An antibody Fv against diadenosine tetraphosphate hydrolase

The surface that the antibody covered on diadenosine tetraphosphate (Ap4A) hydrolase from Burkholderiales was a patch of β-strands and adjoining loops, where arginines and histidines lay among valines, prolines and an isoleucine. All structures and effects on binding described here were computed, and none was measured.

Target sequence: MHEAPKFRVICAAEAGFPAFYRLVWREHVREFSDLDKEDRMLCMEAVTAVEQGMRELLAPSKINLATLGNVVPHLHWHVIARYDWDSHFPGPVWAGAQRERAQAREAEVAAKLPALETRIIERLRSI

Starting Fv: VH: EVKLHQSGAELVNPGASVKISCKAPGYELIYDFIEWVKQRPGHGLEWIGEILAAFDYTNYNEKFKDKATFTADTSSNTAYMQLSSLTSDDSAVYYCAKDLLKYWGQGTTVTVSS VL: DIELTQSPSSMYASLGERVTITCKASQDISKFLNWFQQKPGKSPKTLIYHSNKLMDGVPSRFSGSGSGQDYSLIISSLEFEDMGIYYCLQGFSEPWTFGGGTKLELK

Computed backbone of the complex, before any changes:
């Protein structure tokens, strides 16, 4: 596993969204602007590495990036692969469902996660 | 200033389990990385691992993977470490800490009787 | 695992003396090194993080320096309350590891 001293990349267990990742800052800060410039740049490079891995291996219809944090006021970025067949597209994952879940398609994406995580680790080592 | 409060000292039999609690009044502990550390009398400190309860994230030092289990109770804002199959080697002071080990609890002494 | 070697393992010093404690890592840890003080019967108290950043409320007589593999904790003028054991910790690579400690005693 890739070890990052300043952050962790966590796969979330979100029903209907097999490729739902969080980049979590290890030091407790509430807001992105609480980071100094160097750390803001590092954080965004790490988010970019996760997104690039997803685009390369998962062929999503779109990547969603969001920090939010009203419930968990500790800096994290959501990085979410979205598909035009997912249950909420084109709405945000936190809105109401638009259609039934496509469990077989979700499973196809989930099967790719081991390779994705390897690619993410490779990209994180070069940032 | 962040203050971490741990459960009290434990005297336990070999083979038993113990569960140590960690709270931080005034802070939402389950939203931060909480670290667990072992200190044996006259020995150094060892990092056991960490939990980020809000995201169901745990990460264990390989040495402690079969010894320690981290949990949390969101309703009481409490983190826990359970130690299982206790032996005399588990007799130690155990600490919780947060924010990259910047803030430490007072420690919980576990004594495994012989 | 990254080994941290503290020197000295113990020392005696007089009030007002300048004290230097060192911590050598087995590899480059890029300033991901903390210093903790532990007084007898008490929990650790973090003094310095990221090699040279002082925690709020820690007296300015404490400072840290170093990069790469070589790090130092300095007490510019020893006070009675500074007696105890000092530890370094690296947070660069898991598992996080601690130095063996430096016991600081008054002459």
């Amino acid at each position: 596993m890739h070890e990052a001293p300043k952050f962790r990349v966590i796969c979330a267990a979100e029903a209907g969204f097999p490729a739902f990742y969080r980049l979590v800052w290890r030091e407790h800060v509430r807001e992105f602007s609480d980071l100094d410039k160097e750390d803001r740049m590092l954080c965004m490079e790490a988010v970019t590495a996760v997104e690039q891995g997803m685009r390369e291996l998962l062929a999503p219809s779109k990547i969603n990036l969001a920090t939010l944090g009203n419930v968990v006021p500790h800096l994290h970025w959501h990085v979410i692969a979205r598909y035009d067949w997912d249950s909420h597209f084109p709405g945000p994952v936190w809105a109401g469902a638009q259609r039934e879940r496509a469990q077989a398609r979700e499973a196809e994406v989930a099967a790719k996660l081991p390779a994705l995580e390897t690619r993410i680790i490779e990209r994180l080592r070069s940032i | 200033e962040v203050k971490l409060h741990q459960s009290g000292a434990e005297l336990v039999n070999p083979g038993a389990s113990v569960k140590i609690s960690c709270k931080a009044p005034g802070y939402e502990l389950i939203y931060d990385f909480i670290e667990w550390v072992k200190q044996r009398p006259g020995h150094g400190l060892e990092w056991i691992g960490e939990i980020l309860a809000a995201f169901d994230y745990t990460n264990y030092n390989e040495k402690f993977k079969d010894k320690a289990t981290f949990t949390a109770d969101t309703s009481s804002n409490t983190a826990y470490m359970q130690l299982s199959s206790l032996t005399s080697d588990d007799s130690a002071v155990y600490y919780c800490a947060k924010d990259l080990l910047k803030y430490w609890g007072q420690g919980t002494t576990v004594t495994v009787s012989s | 695992d990254i080994e941290l070697t503290q020197s000295p393992s113990s020392m005696y010093a007089s009030l007002g003396e300048r004290v230097t404690i060192t911590c050598k890592a087995s590899q480059d840890i890029s300033k991901f090194l903390n210093w903790f003080q532990q007084k007898p019967g008490k929990s650790p108290k973090t003094l310095i993080y990221h090699s040279n950043k002082l925690m709020d409320g820690v007296p300015s007589r404490f400072s840290g320096s170093g990069s790469g593999q070589d790090y130092s904790l300095i007490i510019s003028s020893l006070e009675f309350e500074d007696m105890g054991i000092y530890y370094c910790l690296q947070g660069f690579s898991e598992p996080w590891t601690f130095g063996g400690g430096t016991k600081l005693e008054l002459k």

The prefixes H: and L: mark the antibody's heavy and light chains, and residues without a prefix belong to the target. Numbering is sequential along each chain and follows no antibody scheme.

In the starting model, H:Glu50 formed salt bridges with Arg8 and Arg26, assisted by L:Glu94 and H:Glu35, respectively. H:Phe33, H:Phe55 and H:Tyr57 lay against the strands, CDR-H3 met the loop from Arg26 to His28, and the light chain covered the target's N-terminal segment. Each round was built on and compared with the best design so far, called the template.

Round 1 combined H:Phe33Tyr with L:Gly91Ser and was predicted to bind far worse. H:Phe33 had rested against Arg8, Val24 and Arg26, while L:Gly91 had only grazed Pro5. Both substitutions added a hydroxyl that might have been hard to accommodate, but the variant could not be placed reliably on the target, so the cause remained open.

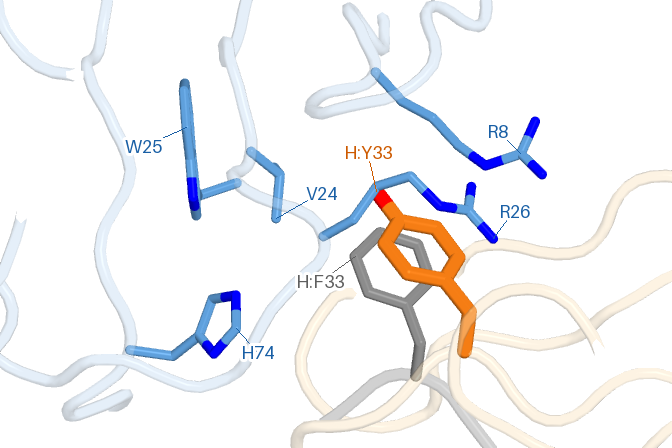
H:Phe33Tyr near Arg8, Val24, Arg26 and His74, with the old side chain in gray, the new one in orange and target residues in blue. Dashes in these pictures mark polar contacts in a single prediction; the description keeps to bonds found in a majority of the models.

In round 2, H:Tyr31Arg, H:Leu52Asn and H:Phe55Ser also gave a design predicted to bind far worse. Serine kept little of the broad contact that H:Phe55 had made with Ile10, Arg22, Val24, Val72 and His76. H:Arg31 left Val72 and Pro73 for His28, approaching the like charge of Arg30, and H:Asn52 only brushed Val24. Lost nonpolar burial and repulsion were both plausible causes.

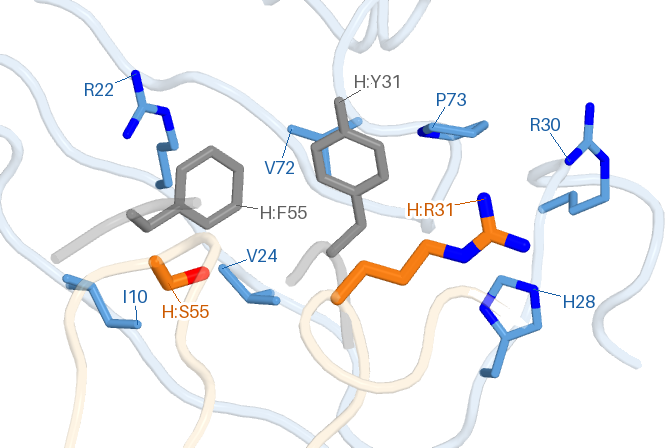
H:Tyr31Arg and H:Phe55Ser with Ile10, Arg22, Val24, His28, Arg30, Val72 and Pro73.

Round 3 tested H:Tyr57Arg alone, and predicted binding was worse. The tyrosine had hydrogen-bonded to Arg8 and lain against both it and Ile10, whereas the arginine kept only Ile10. A neutral ring probably suited the neighborhood of Arg8 better than a second positive charge.

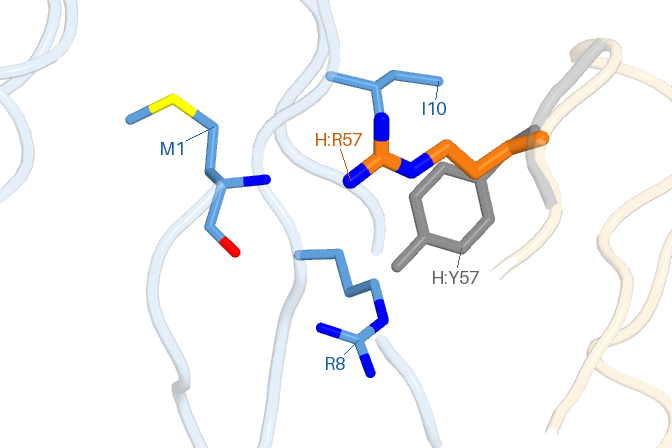
H:Tyr57Arg with Met1, Arg8 and Ile10.

The round 4 variant, with H:Tyr31Ala, H:Asn59Ile and H:Asp99Phe, was predicted to bind worse. Alanine preserved the backbone hydrogen bond to His74 but no longer covered Val72 and Pro73. H:Phe99 leaned on Arg26 and Glu27, lacking the carboxylate that had bonded to the His28 backbone. Position H:59 stayed marginal to Arg8, so the other two substitutions were the likelier causes.

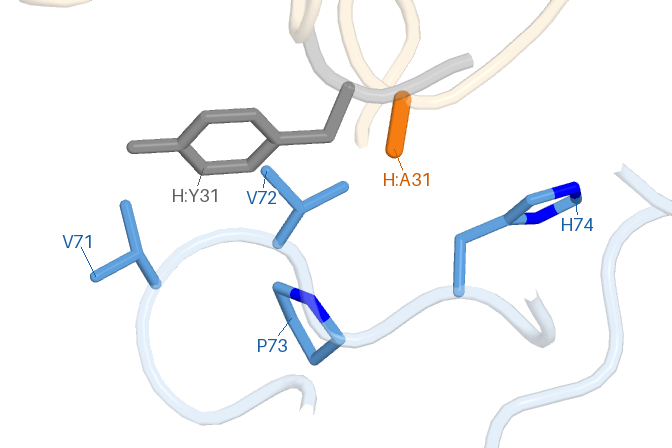
H:Tyr31Ala with Val71, Val72, Pro73 and His74.

Round 5 introduced L:Gly91Asn and L:Phe92Tyr, which together were predicted to bind better. As before, L:91 skimmed Pro5 and the ring at L:92 rested on it, although H:Phe33 now also reached His74. These contacts did little to explain the gain. The design became the template.

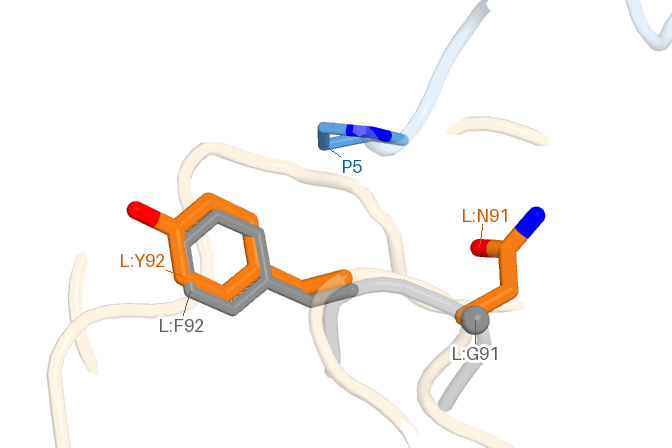
L:Phe92Tyr and L:Gly91Asn beside Pro5.

With H:Glu50Trp and H:Leu52Phe, the round 6 design was predicted to bind far worse. Tryptophan lay against Arg8 and Ile10 but could not replace the salt bridges to Arg8 and Arg26. H:Phe52 met Val24 and His74, yet the antibody shifted and H:Asp32 lost His28. Removing the acid between two arginines seemed the more damaging change.

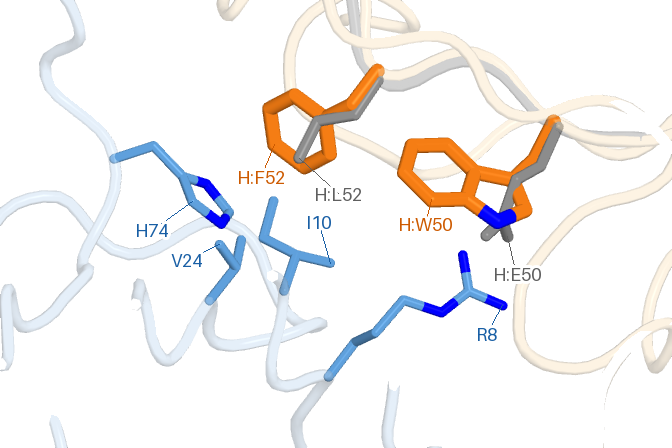
H:Glu50Trp and H:Leu52Phe with Arg8, Ile10, Val24 and His74, the old binder overlaid on the new pose.

Round 7 paired H:Phe33Tyr with H:Asp99Glu, and predicted binding was again far worse. The tyrosine retained the phenylalanine's contacts and added a hydrogen bond to the Val24 backbone. The longer H:Glu99 lost the bond to His28 and found no stable partner, while H:Leu100 slipped off Glu27. Either substitution could have been responsible, though H:Tyr33 had now appeared in two large losses.

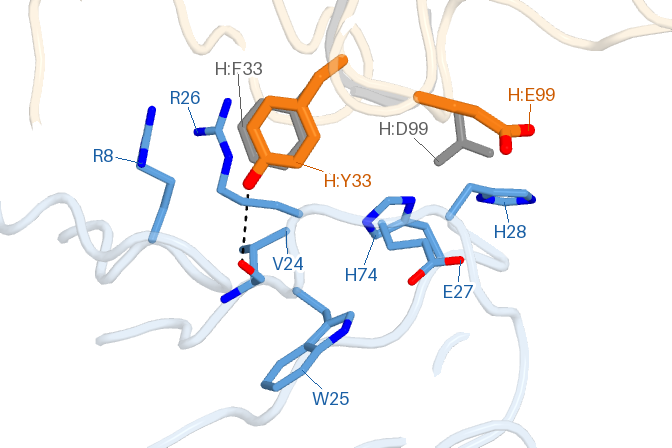
H:Phe33Tyr and H:Asp99Glu with Arg8, Val24, Arg26, Glu27, His28 and His74.

After H:Tyr27Ser and H:Leu52Ile in round 8, predicted binding was about the same, and the template was retained. Serine gave up a faint contact with His28, and isoleucine, like leucine, only grazed the strands around Val24. Neither original side chain appeared to contribute much.

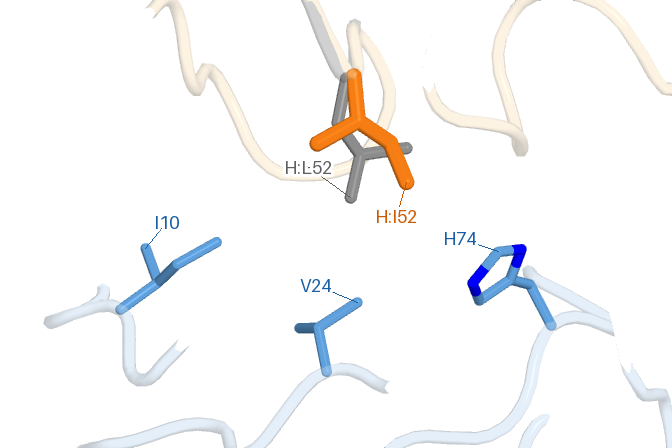
H:Leu52Ile with Ile10, Val24 and His74.

Round 9 brought together H:Glu50Lys and H:Tyr57Trp in a variant predicted to bind far worse. No dependable pose emerged. Lysine reversed the charge that had paired with Arg8 and Arg26, making repulsion a reasonable inference, although tryptophan also removed the tyrosine hydroxyl from beside Arg8.

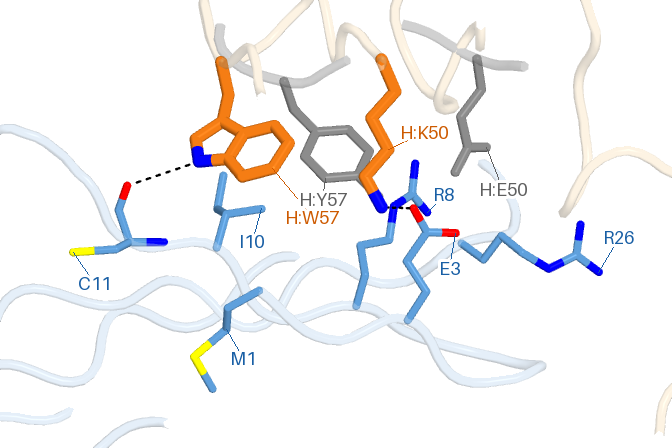
H:Tyr57Trp and H:Glu50Lys near Glu3, Arg8, Ile10 and Arg26.

The substitutions of round 10 were H:Glu50Leu, H:Leu52Met and L:Asn91Ser, and the design was predicted to bind worse. H:Leu50 touched Arg8 without forming salt bridges, while H:Met52 and L:Ser91 made only glancing contacts. As in round 6, the antibody shifted and H:Asp32 lost His28, which suggested that H:Glu50 helped to fix its orientation.

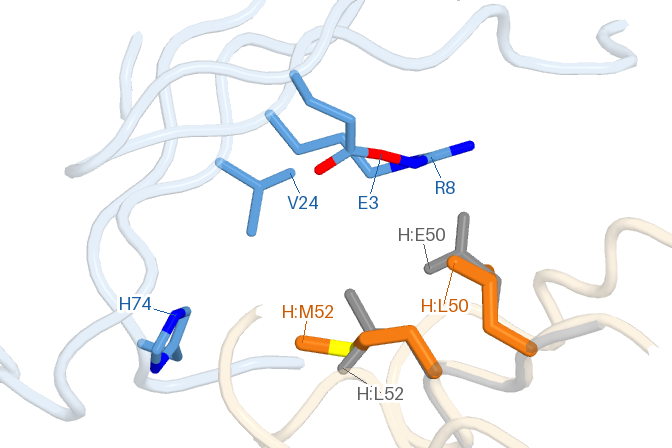
H:Glu50Leu and H:Leu52Met with Glu3, Arg8, Val24 and His74, the old binder overlaid on the new pose.

In round 11, H:Leu52Val, L:Tyr92Arg and L:Glu94Leu were together predicted to bind far worse. Valine made no lasting contact, and L:Arg92 lost the ring's close fit against Pro5. L:Leu94 gave up a backbone hydrogen bond to Glu3 and salt bridges to Arg8 and Arg26, and H:Glu50 lost its own bridge to Arg8. The penalty could not be assigned to one substitution.

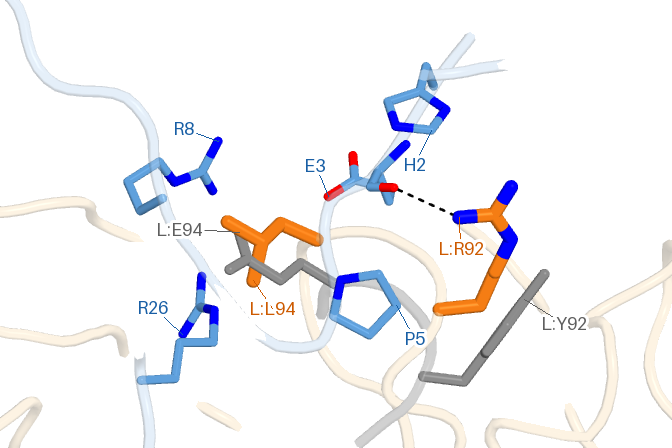
L:Glu94Leu and L:Tyr92Arg with His2, Glu3, Pro5, Arg8 and Arg26.

Round 12 made the single substitution H:Leu100Val, which left predicted binding essentially unchanged and was not adopted. Valine lay against Arg26 and Glu27 just as leucine had, so the shorter aliphatic side chain apparently sufficed.

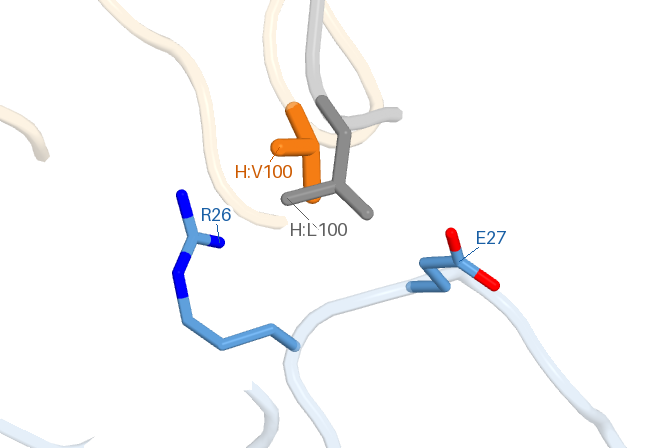
H:Leu100Val with Arg26 and Glu27.

H:Leu52Phe, tried alone in round 13, was predicted to bind better. Where leucine had scarcely reached Ile10 and Val24, the ring settled against Val24, Val72 and His74. It probably filled space that the smaller residues had left open, outweighing the loss of H:Asp32's hydrogen bonds to His28 and His74. This result pointed to H:Glu50Trp as the source of the loss in round 6. The variant became the template.

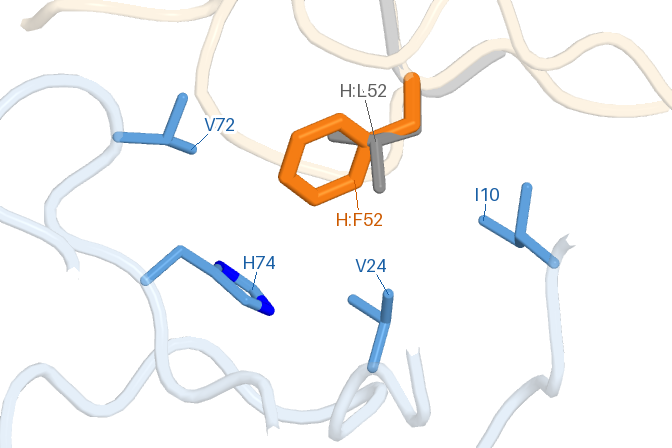
H:Leu52Phe with Ile10, Val24, Val72 and His74.

Round 14 combined H:Tyr31Asp, H:Asp32Glu and H:Leu100Val, and the design was predicted to bind better. H:Asp31 still lay against Val72 and Pro73, though hydrogen bonds to Val71 and His74 were lost. H:Glu32 stayed on His28, which H:Asp99 now contacted more closely, and H:Val100 kept Arg26 and Glu27. Elsewhere, L:Glu94 moved away from the like-charged Glu3. Better electrostatics may have helped, but no single substitution could be credited. All three entered the template.

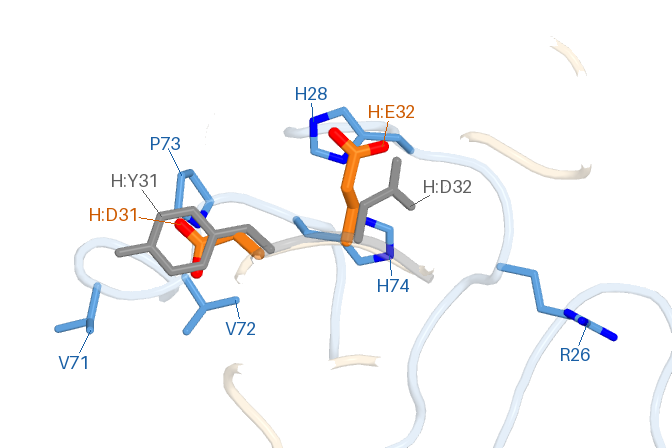
H:Tyr31Asp and H:Asp32Glu with Arg26, His28, Val71, Val72, Pro73 and His74.

When round 15 tested L:Glu94Leu alone, predicted binding hardly changed, and the glutamate was kept. The salt bridge to Arg8 was exchanged for contact and a backbone hydrogen bond with Glu3. That bridge thus seemed dispensable in this template, which cast doubt on L:Glu94Leu as the sole cause of the loss in round 11.

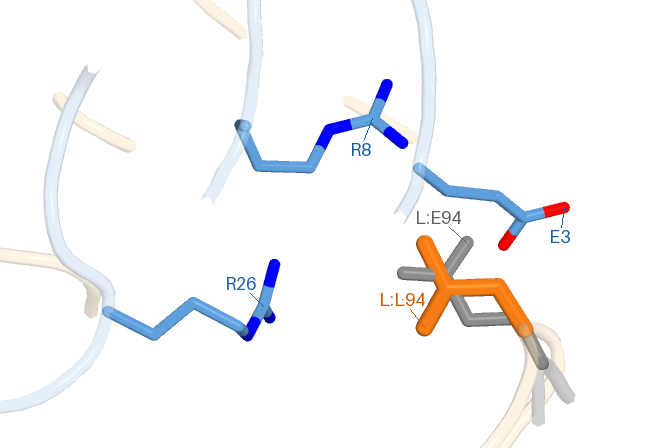
L:Glu94Leu with Glu3, Arg8 and Arg26.

Round 16, comprising H:Asp99Glu, L:Phe32Leu and L:Tyr92Asn, gave a variant predicted to bind worse. H:Glu99 touched His28 but lost the hydrogen bond to its backbone, and H:Val100 came away from Arg26 and Glu27. L:Leu32 kept Pro5 but lost Lys6, while L:92 remained marginal. The echo of round 7 suggested that an extra methylene at H:99 unsettled CDR-H3, although the light-chain substitutions may have contributed.

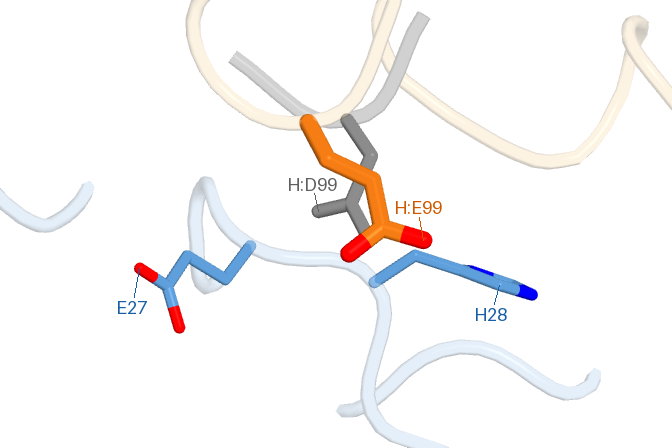
H:Asp99Glu with Glu27 and His28.

In round 17, H:Asp31Phe was predicted to bind about as well as the template, which was retained. Phenylalanine covered Val72 and Pro73 as aspartate had. Contact with that loop therefore seemed to matter more than a negative charge at H:31.

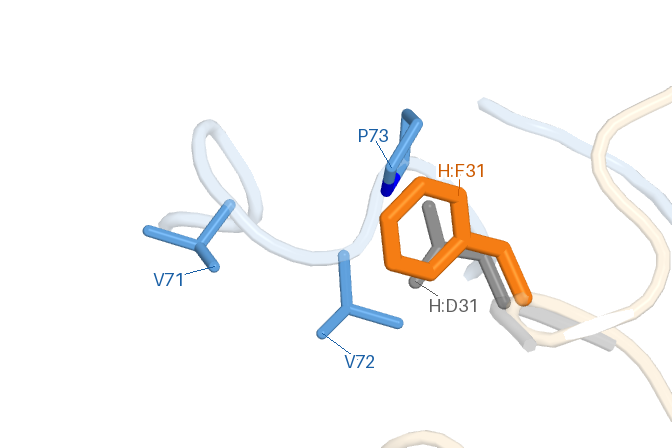
H:Asp31Phe with Val71, Val72 and Pro73.

The best design overall was that of round 14, carrying H:Tyr31Asp, H:Asp32Glu, H:Leu52Phe, H:Leu100Val, L:Gly91Asn and L:Phe92Tyr. It was predicted to bind far better than the starting Fv, and its interface was modelled with confidence.

Final Fv: VH: EVKLHQSGAELVNPGASVKISCKAPGYELIDEFIEWVKQRPGHGLEWIGEIFAAFDYTNYNEKFKDKATFTADTSSNTAYMQLSSLTSDDSAVYYCAKDVLKYWGQGTTVTVSS VL: DIELTQSPSSMYASLGERVTITCKASQDISKFLNWFQQKPGKSPKTLIYHSNKLMDGVPSRFSGSGSGQDYSLIISSLEFEDMGIYYCLQNYSEPWTFGGGTKLELK

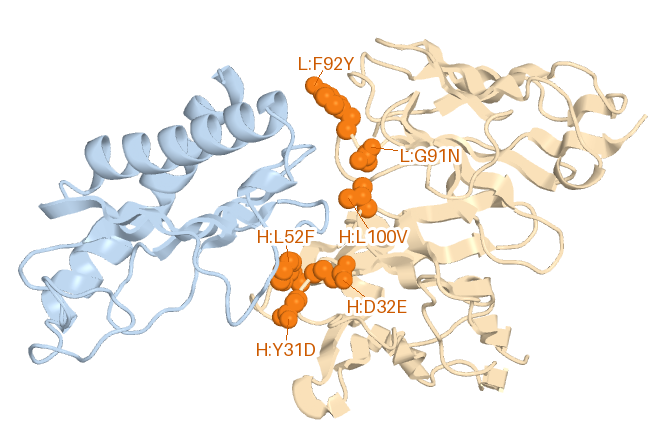
The final complex, with the target in pale blue, the binder in pale orange and side chains that differ from the start as orange spheres.

Overall, the predictions favored an acid surrounded by aromatic rings. H:Glu50 paired with Arg8 and Arg26, while phenylalanines at H:33, H:52 and H:55 covered Val24 and its neighbors, and H:Tyr57 lay over Arg8 and Ile10. At the edges, they favored the short H:Asp99 against the His28 backbone, a residue at H:31 that reached Val72 and Pro73, and L:Phe32, L:Asn91 and L:Tyr92 near Pro5. Leucine or valine served at H:100, and glutamate or leucine at L:94. The predictions argued against positive charge near the target's arginines, replacement of H:Glu50 or H:Asp99, a small polar residue at H:55 and tyrosine at H:33, although among these only arginine at H:57 was tested in isolation.